# A Helical Minibinder Against a GxxExxY Protein

A phenylalanine in one of the target's loops offered an aromatic face to the binder, beside a stretch of strands that presented backbone groups, leucines and charged side chains. The target was a GxxExxY protein from a Flavobacteriales bacterium, and the binder had 65 residues. All structures and binding outcomes here were computed, and experiments might show otherwise.

Target sequence: MNEKKQLLKCTQHILKLAEECYLDLGSDFKEDHYQKALAISFRQEKIKYLKESNLEIFFKGESLGLFRLDFLLPAQRNRKWQLKNPLIIETKATSQLNTDARAQLKKYLLSAPRNSSENFNKIRDGILLNWKKGDPDGSGDENVEGVEIELWTMKSKKFSKISLSD

Starting binder: MTKEEFKKRINELRKEMYAAQSDIEFEIHSRLQEAGIDDDEVWDEYEALMSKFEAQHEALRKMAQ

The binder met the site with two helices. At each step a script introduced mutations into the incumbent, the best binder so far, and the variant was compared with it.

## Step 1: aspartate 23 to asparagine

Binder Asp23, in the first helix, hydrogen-bonded to target Asn119. The predicted outcome for engagement of the target was essentially no change, and the incumbent stayed. Asparagine kept the bond, suggesting that charge was unnecessary here.

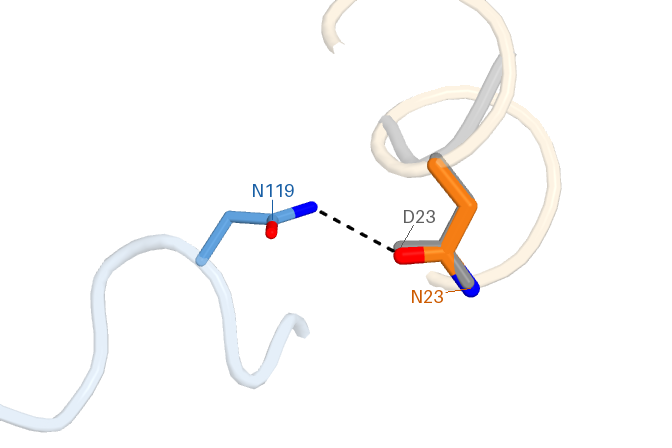
Aspartate 23 to asparagine beside target Asn119, with the old side chain gray, the new one orange and the target blue. Throughout, dashed lines are the polar contacts of just the one model drawn; the text counts only contacts that most of the models share.

## Step 2: glutamine 21 to leucine, aspartate 23 to asparagine, glutamine 33 to phenylalanine

In the first helix, Gln21 had no lasting contact, Asp23 bonded to target Asn119, and Gln33 bonded to the backbone of target Ile47 and Tyr49 while resting against Tyr49. With these mutations, the computed verdict was severe impairment. No reliable binding arrangement emerged, leaving the cause unassigned.

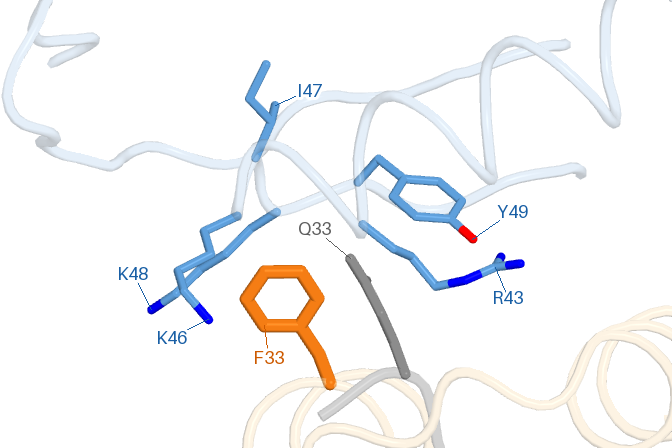
Glutamine 33 to phenylalanine near target Arg43, Lys46, Ile47, Lys48 and Tyr49.

## Step 3: glutamine 33 to phenylalanine

This time only Gln33, with its hydrogen bonds to the target loop, was replaced. The variant entered as a predicted regression from the incumbent. The ring lay against target Arg43 and Lys46 through Tyr49 but could not form those bonds, and binder His29 lost its bond to the backbone of target Lys51. In this setting, packing apparently did not repay the polar losses.

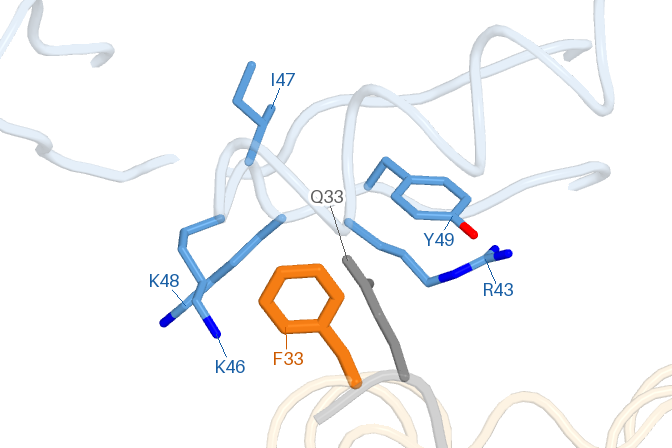
Glutamine 33 to phenylalanine beside target Arg43 and Lys46 through Tyr49.

## Step 4: glutamate 25 to arginine, glutamine 33 to leucine, glutamate 47 to phenylalanine

Binder Glu25 hydrogen-bonded to target Ser53 and the Asn54 backbone, Gln33 held the loop, and second-helix Glu47 formed a salt bridge with target Arg68. The variant's predicted affinity decreased sharply. Its position on the target was uncertain, perhaps because polar links had been disturbed in both helices.

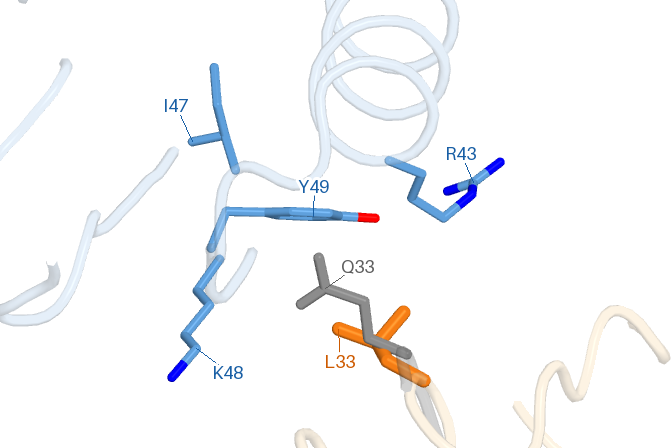
Glutamine 33 to leucine, overlaid on the earlier pose, near target Ile47, Lys48 and Tyr49.

## Step 5: arginine 14 to phenylalanine, alanine 19 to histidine, glutamate 54 to tryptophan

In the first helix, Arg14 paired with target Glu56 and Ala19 grazed target Ser116 and Ser117. In the second, Glu54 engaged target Asn54 and Arg68. The modelled outcome was a large loss. No dependable complex was obtained; added bulk and forfeited salt bridges were both plausible causes.

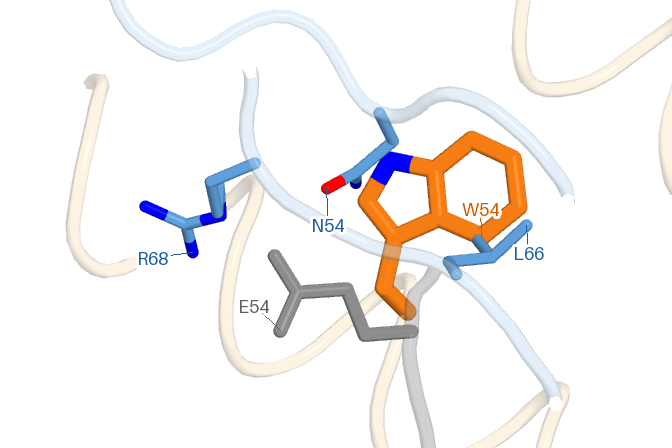
Glutamate 54 to tryptophan, overlaid on the earlier pose, near target Asn54, Leu66 and Arg68.

## Step 6: arginine 14 to histidine, serine 51 to aspartate, glutamate 58 to aspartate

Binder Arg14 bridged to target Glu56, while second-helix Ser51 and Glu58 brushed target Arg68 and Gly65, respectively. Together, the mutations drew a computed verdict of little change, and none was retained. His14 only grazed Glu56, Asp58 had no lasting partner, and Asp51 took over the bridge to Arg68 from binder Glu47. The Arg14 salt bridge thus appeared dispensable in this combination.

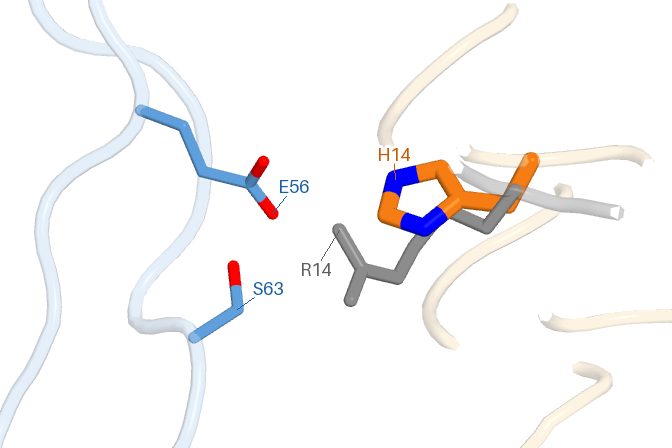
Arginine 14 to histidine near target Glu56 and Ser63.

## Step 7: arginine 61 to histidine

Late in the second helix, Arg61 bonded to the backbone of target Ser63 and lay along Ser63 and Leu64. Histidine registered as a predicted regression. It kept the bond but lost Leu64, while binder Lys15 left target Ser116 and His57 stopped packing against target Glu56. Arginine's reach probably helped seat this end of the binder.

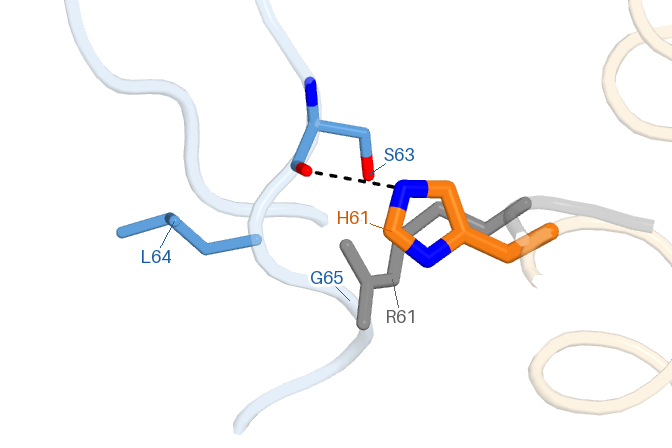
Arginine 61 to histidine near target Ser63, Leu64 and Gly65.

## Step 8: lysine 15 to methionine, phenylalanine 26 to leucine, glutamate 54 to aspartate

Binder Lys15 touched target Ser116, Glu54 engaged target Asn54 and Arg68, and first-helix Phe26 nestled among target Leu50, Leu72, Asn119 and Phe120. Predicted affinity fell steeply. The variant found no convincing placement. Leucine may have underfilled the largely hydrophobic patch, although its effect was not isolated.

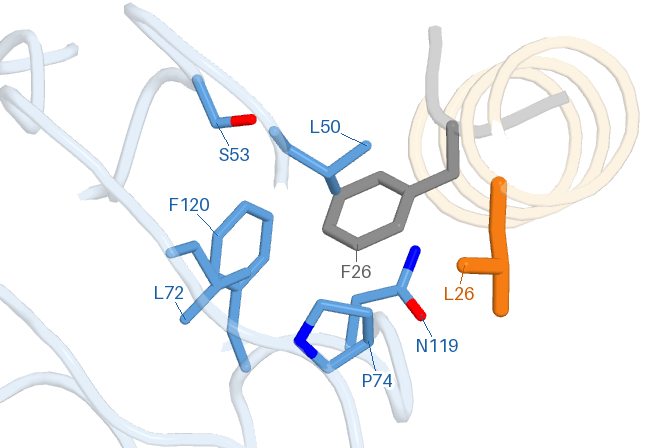
Phenylalanine 26 to leucine near target Leu50, Leu72, Asn119 and Phe120.

## Step 9: tyrosine 18 to glutamine, aspartate 23 to asparagine, histidine 29 to leucine

In the first helix, Tyr18 bonded to target Asn115 and the backbone of Asn54 and Glu56, with its ring against Glu56, Leu66, Phe120 and neighbours. Asp23 bonded to target Asn119, and His29 to the backbone of target Tyr49 and Lys51. The predicted outcome was a heavy loss, with no trustworthy pose. Since Asn23 alone had been tolerated, suspicion fell on the other mutations.

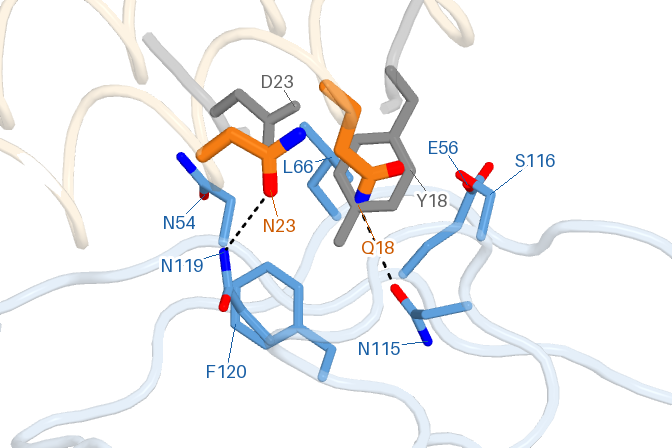
Tyrosine 18 to glutamine and aspartate 23 to asparagine near target Glu56, Leu66, Asn115, Asn119 and Phe120.

## Step 10: tyrosine 18 to isoleucine, serine 22 to aspartate, glutamine 33 to leucine

Binder Tyr18 spanned target strand and loop, Ser22 hydrogen-bonded to target Ser117 and Asn119, and Gln33 held the backbone at target Ile47 and Tyr49. The computed verdict was strong impairment. The complex was unresolved. Isoleucine lacked tyrosine's ring and hydroxyl, a plausible but unproven contributor.

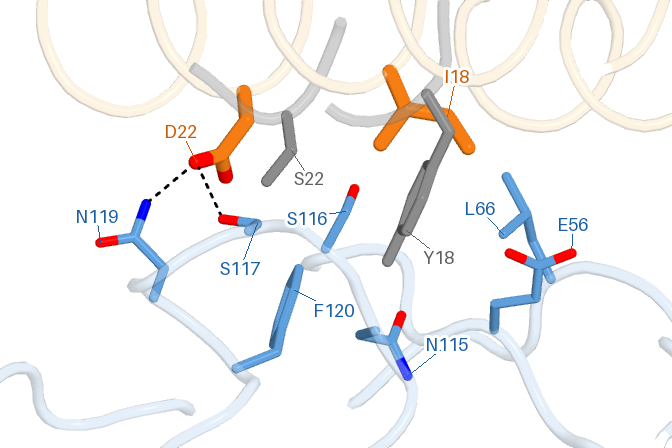
Tyrosine 18 to isoleucine and serine 22 to aspartate near target Leu66, Asn115, Ser117, Asn119 and Phe120.

## Step 11: serine 22 to tyrosine, phenylalanine 26 to leucine, glutamine 33 to isoleucine

Binder Ser22 and Gln33 bonded to target loops, and Phe26 covered the patch around target Leu50 and Phe120. The combination was a predicted regression. The binder shifted: Tyr22 occupied Phe26's former patch, Leu26 moved to target Pro74, and Ile33 met target Arg43 and Lys46. Binder Tyr18 lost target Glu56, suggesting that refilling the patch came at a cost elsewhere.

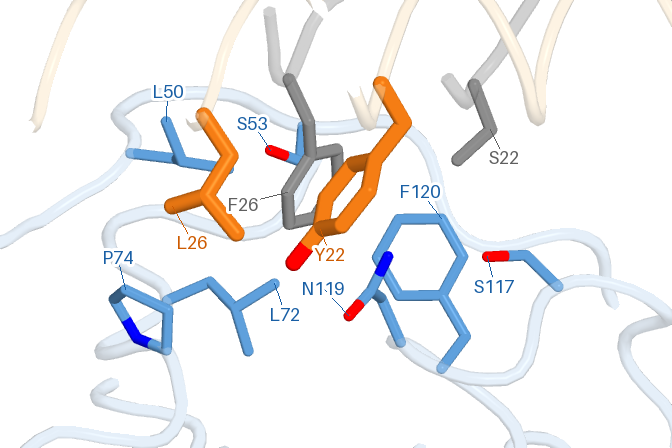
Serine 22 to tyrosine and phenylalanine 26 to leucine near target Leu50, Leu72, Pro74 and Phe120.

## Step 12: arginine 14 to leucine

Binder Arg14, the partner of target Glu56, was changed alone. Predicted affinity dropped greatly, and no pose was credible. Because histidine had been tolerated without the bridge in step 6, the trouble may have been a purely nonpolar side chain beside the carboxylate.

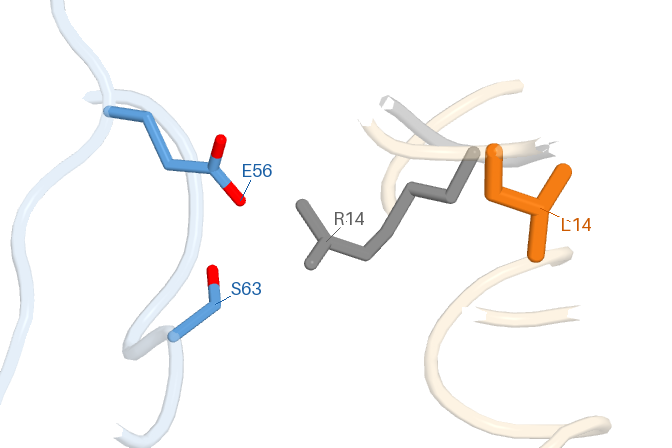
Arginine 14 to leucine, overlaid on the earlier pose, near target Glu56 and Ser63.

## Step 13: aspartate 39 to glutamate

Binder Asp39, early in the second helix, made no persistent target contact. The predicted outcome was an improvement, and this variant became the incumbent. Glu39 formed salt bridges with target Arg43 and Lys51, hydrogen-bonded to Tyr49, and packed against Tyr49 and Lys51. The extra methylene probably brought the charge within reach. Binder Asp38 and Trp43 also gained contacts, although His29 released target Tyr49 and Glu25 lost its bond to target Ser53.

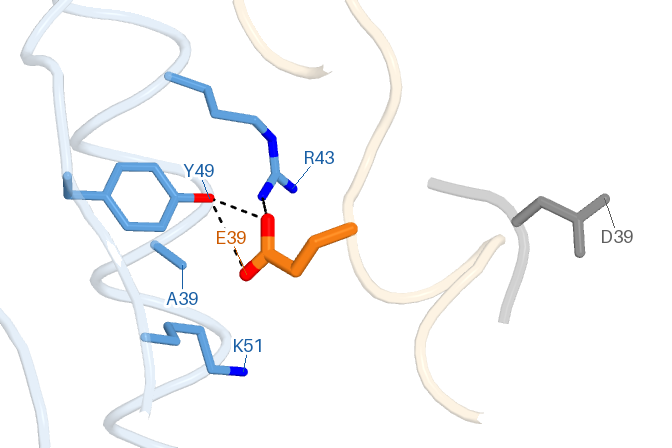
Aspartate 39 to glutamate, with the old binder overlaid on the new pose, near target Arg43, Tyr49 and Lys51.

## Step 14: arginine 14 to leucine, aspartate 38 to glutamine, arginine 61 to proline

Binder Arg14 paired with target Glu56, loop residue Asp38 with target Arg43, and Arg61 lay along target Ser63 and Leu64. The computed verdict was severe impairment, without a settled pose. Leu14 had already been damaging alone, and proline could also have distorted the helix.

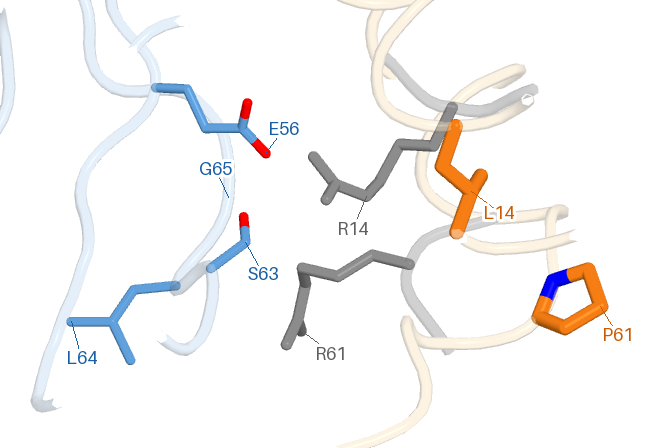
Arginine 61 to proline and arginine 14 to leucine, overlaid on the earlier pose, near target Glu56, Ser63 and Leu64.

## Step 15: aspartate 23 to asparagine

Binder Asp23 still bonded to target Asn119. The mutation came out level with the incumbent in predicted binding and was not kept. The amide again preserved the hydrogen bond.

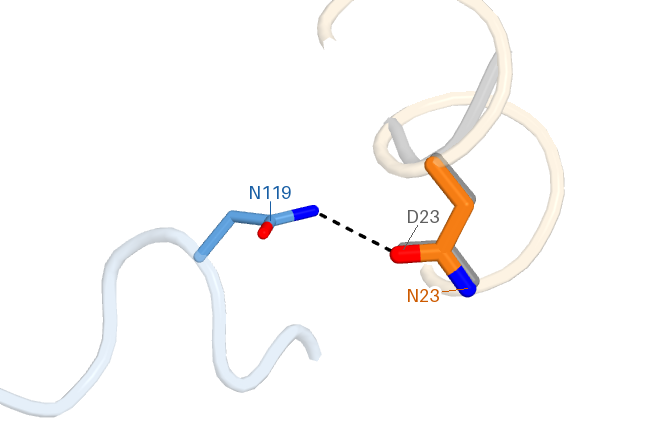
Aspartate 23 to asparagine beside target Asn119.

## Step 16: glutamine 21 to leucine, glutamine 33 to phenylalanine, aspartate 40 to glutamate

Binder Gln21 grazed target Leu66, Gln33 now bonded only to the backbone of target Tyr49 while resting on that residue, and second-helix Asp40 skimmed target Lys36 and Lys51. Predicted affinity increased, and all three mutations passed into the new incumbent. Leu21 remained peripheral, Phe33 lay against target Lys46, Ile47 and Lys48, and Glu40 bridged to Lys51. No mutation could be credited alone. Phe33, unfavorable earlier, may have cost less now that Glu39 held Tyr49.

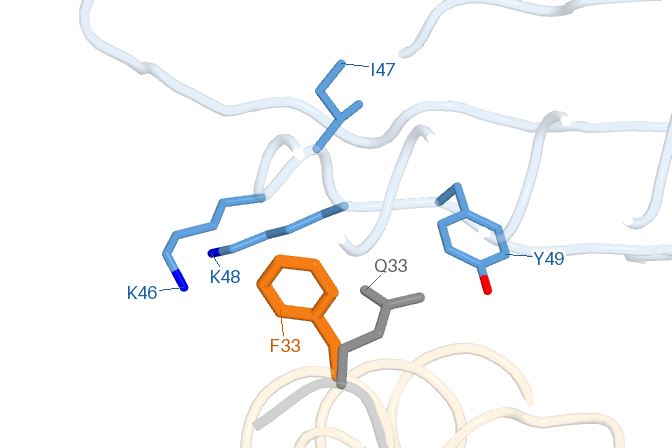
Glutamine 33 to phenylalanine beside target Lys46, Ile47, Lys48 and Tyr49.

## Step 17: glutamate 40 to aspartate, glutamate 54 to aspartate, glutamine 65 to asparagine

Binder Glu40 paired with target Lys51, Glu54 engaged target Asn54 and Arg68, and terminal Gln65 bonded to the backbone of target Ser63. The modelled outcome of shortening them was a loss. Asp40 kept its bridge, but Asp54 merely brushed target Leu66 and Asn65 target Glu62, so lost reach at those positions was the likelier cause.

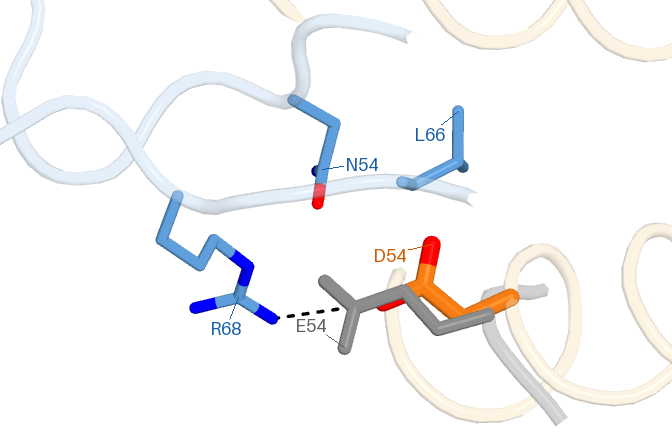
Glutamate 54 to aspartate near target Asn54, Leu66 and Arg68.

## Step 18: tyrosine 18 to histidine, phenylalanine 33 to glutamine, glutamate 39 to aspartate

Binder Tyr18 lay between target Leu66, Asn115 and Phe120, Phe33 covered the Lys46 loop, and Glu39 held target Arg43, Tyr49 and Lys51. The computed verdict was major impairment. Gln33 recovered its backbone bonds, but His18 lost Asn115 and Ser117, Asp39 had no stable partner, and binder Glu40 lost Lys51. The shorter side chains at 18 and 39 probably both contributed.

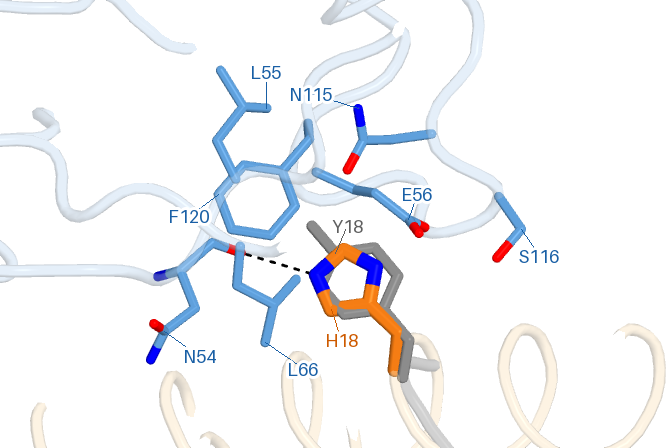
Tyrosine 18 to histidine near target Asn54, Glu56, Leu66, Asn115 and Phe120.

## Step 19: leucine 21 to serine, isoleucine 37 to glutamate, glutamate 39 to tyrosine

Binder Leu21 grazed target Asn54 and Leu66, loop residue Ile37 grazed target Arg43, and Glu39 bridged Arg43 and Lys51. The variant was a large predicted regression. Ser21 made no lasting contact and Glu37 scarcely reached Arg43. Tyr39 still packed against target Tyr49 and Lys51 but formed no salt bridges, suggesting that charge mattered at 39 as well as length.

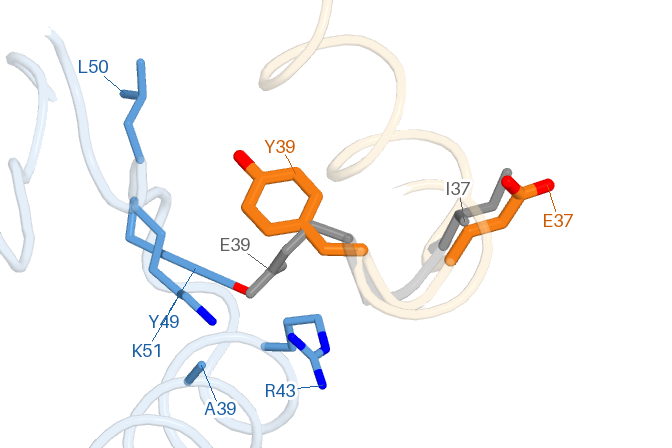
Glutamate 39 to tyrosine and isoleucine 37 to glutamate near target Arg43, Tyr49 and Lys51.

## The resulting design

The best design came from step 16 and carried Leu21, Phe33, Glu39 and Glu40. Its predicted binding was far better than the starting binder's, and its interface was modelled with confidence.

Final binder: MTKEEFKKRINELRKEMYAALSDIEFEIHSRLFEAGIDEEEVWDEYEALMSKFEAQHEALRKMAQ

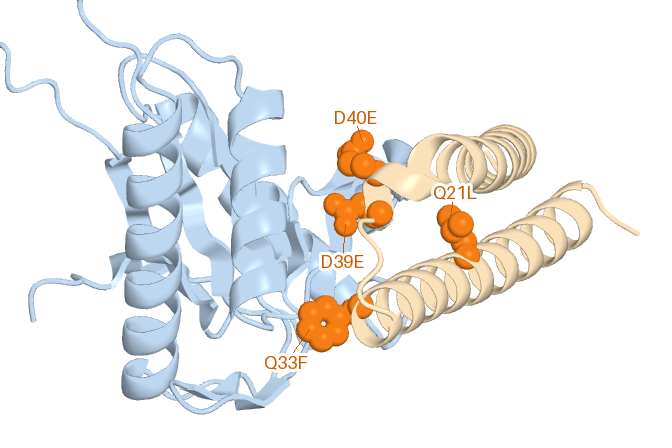
The final complex, with the target pale blue, the binder pale orange and side chains that differ from the start as orange spheres.

## What the target wanted

The predictions favored an aromatic centre flanked by long polar side chains. Binder Tyr18 combined hydrogen bonds with packing around target Leu66 and Phe120, while Phe26 covered target Leu50 and Leu72. Every variant replacing either scored worse, though always with other mutations present. Small, polar Ser22 and the backbone-binding Glu25 and His29 supported this centre, and position 23 accepted an acid or an amide.

The clearest predicted gain was glutamate at binder position 39, reaching target Arg43, Tyr49 and Lys51. Acids at 38 and 40 accompanied it, and Glu47 and Glu54 met target Arg68. Arginine was preferred to histidine at 61, and position 14 appeared to need polarity beside target Glu56. Phenylalanine at 33 was favored only alongside Leu21, Glu39 and Glu40.

The predictions argued against nonpolar residues at 14, shortened acids at 39 and probably 54, a bulky ring at 22, and trading polar contacts for packing without compensation nearby.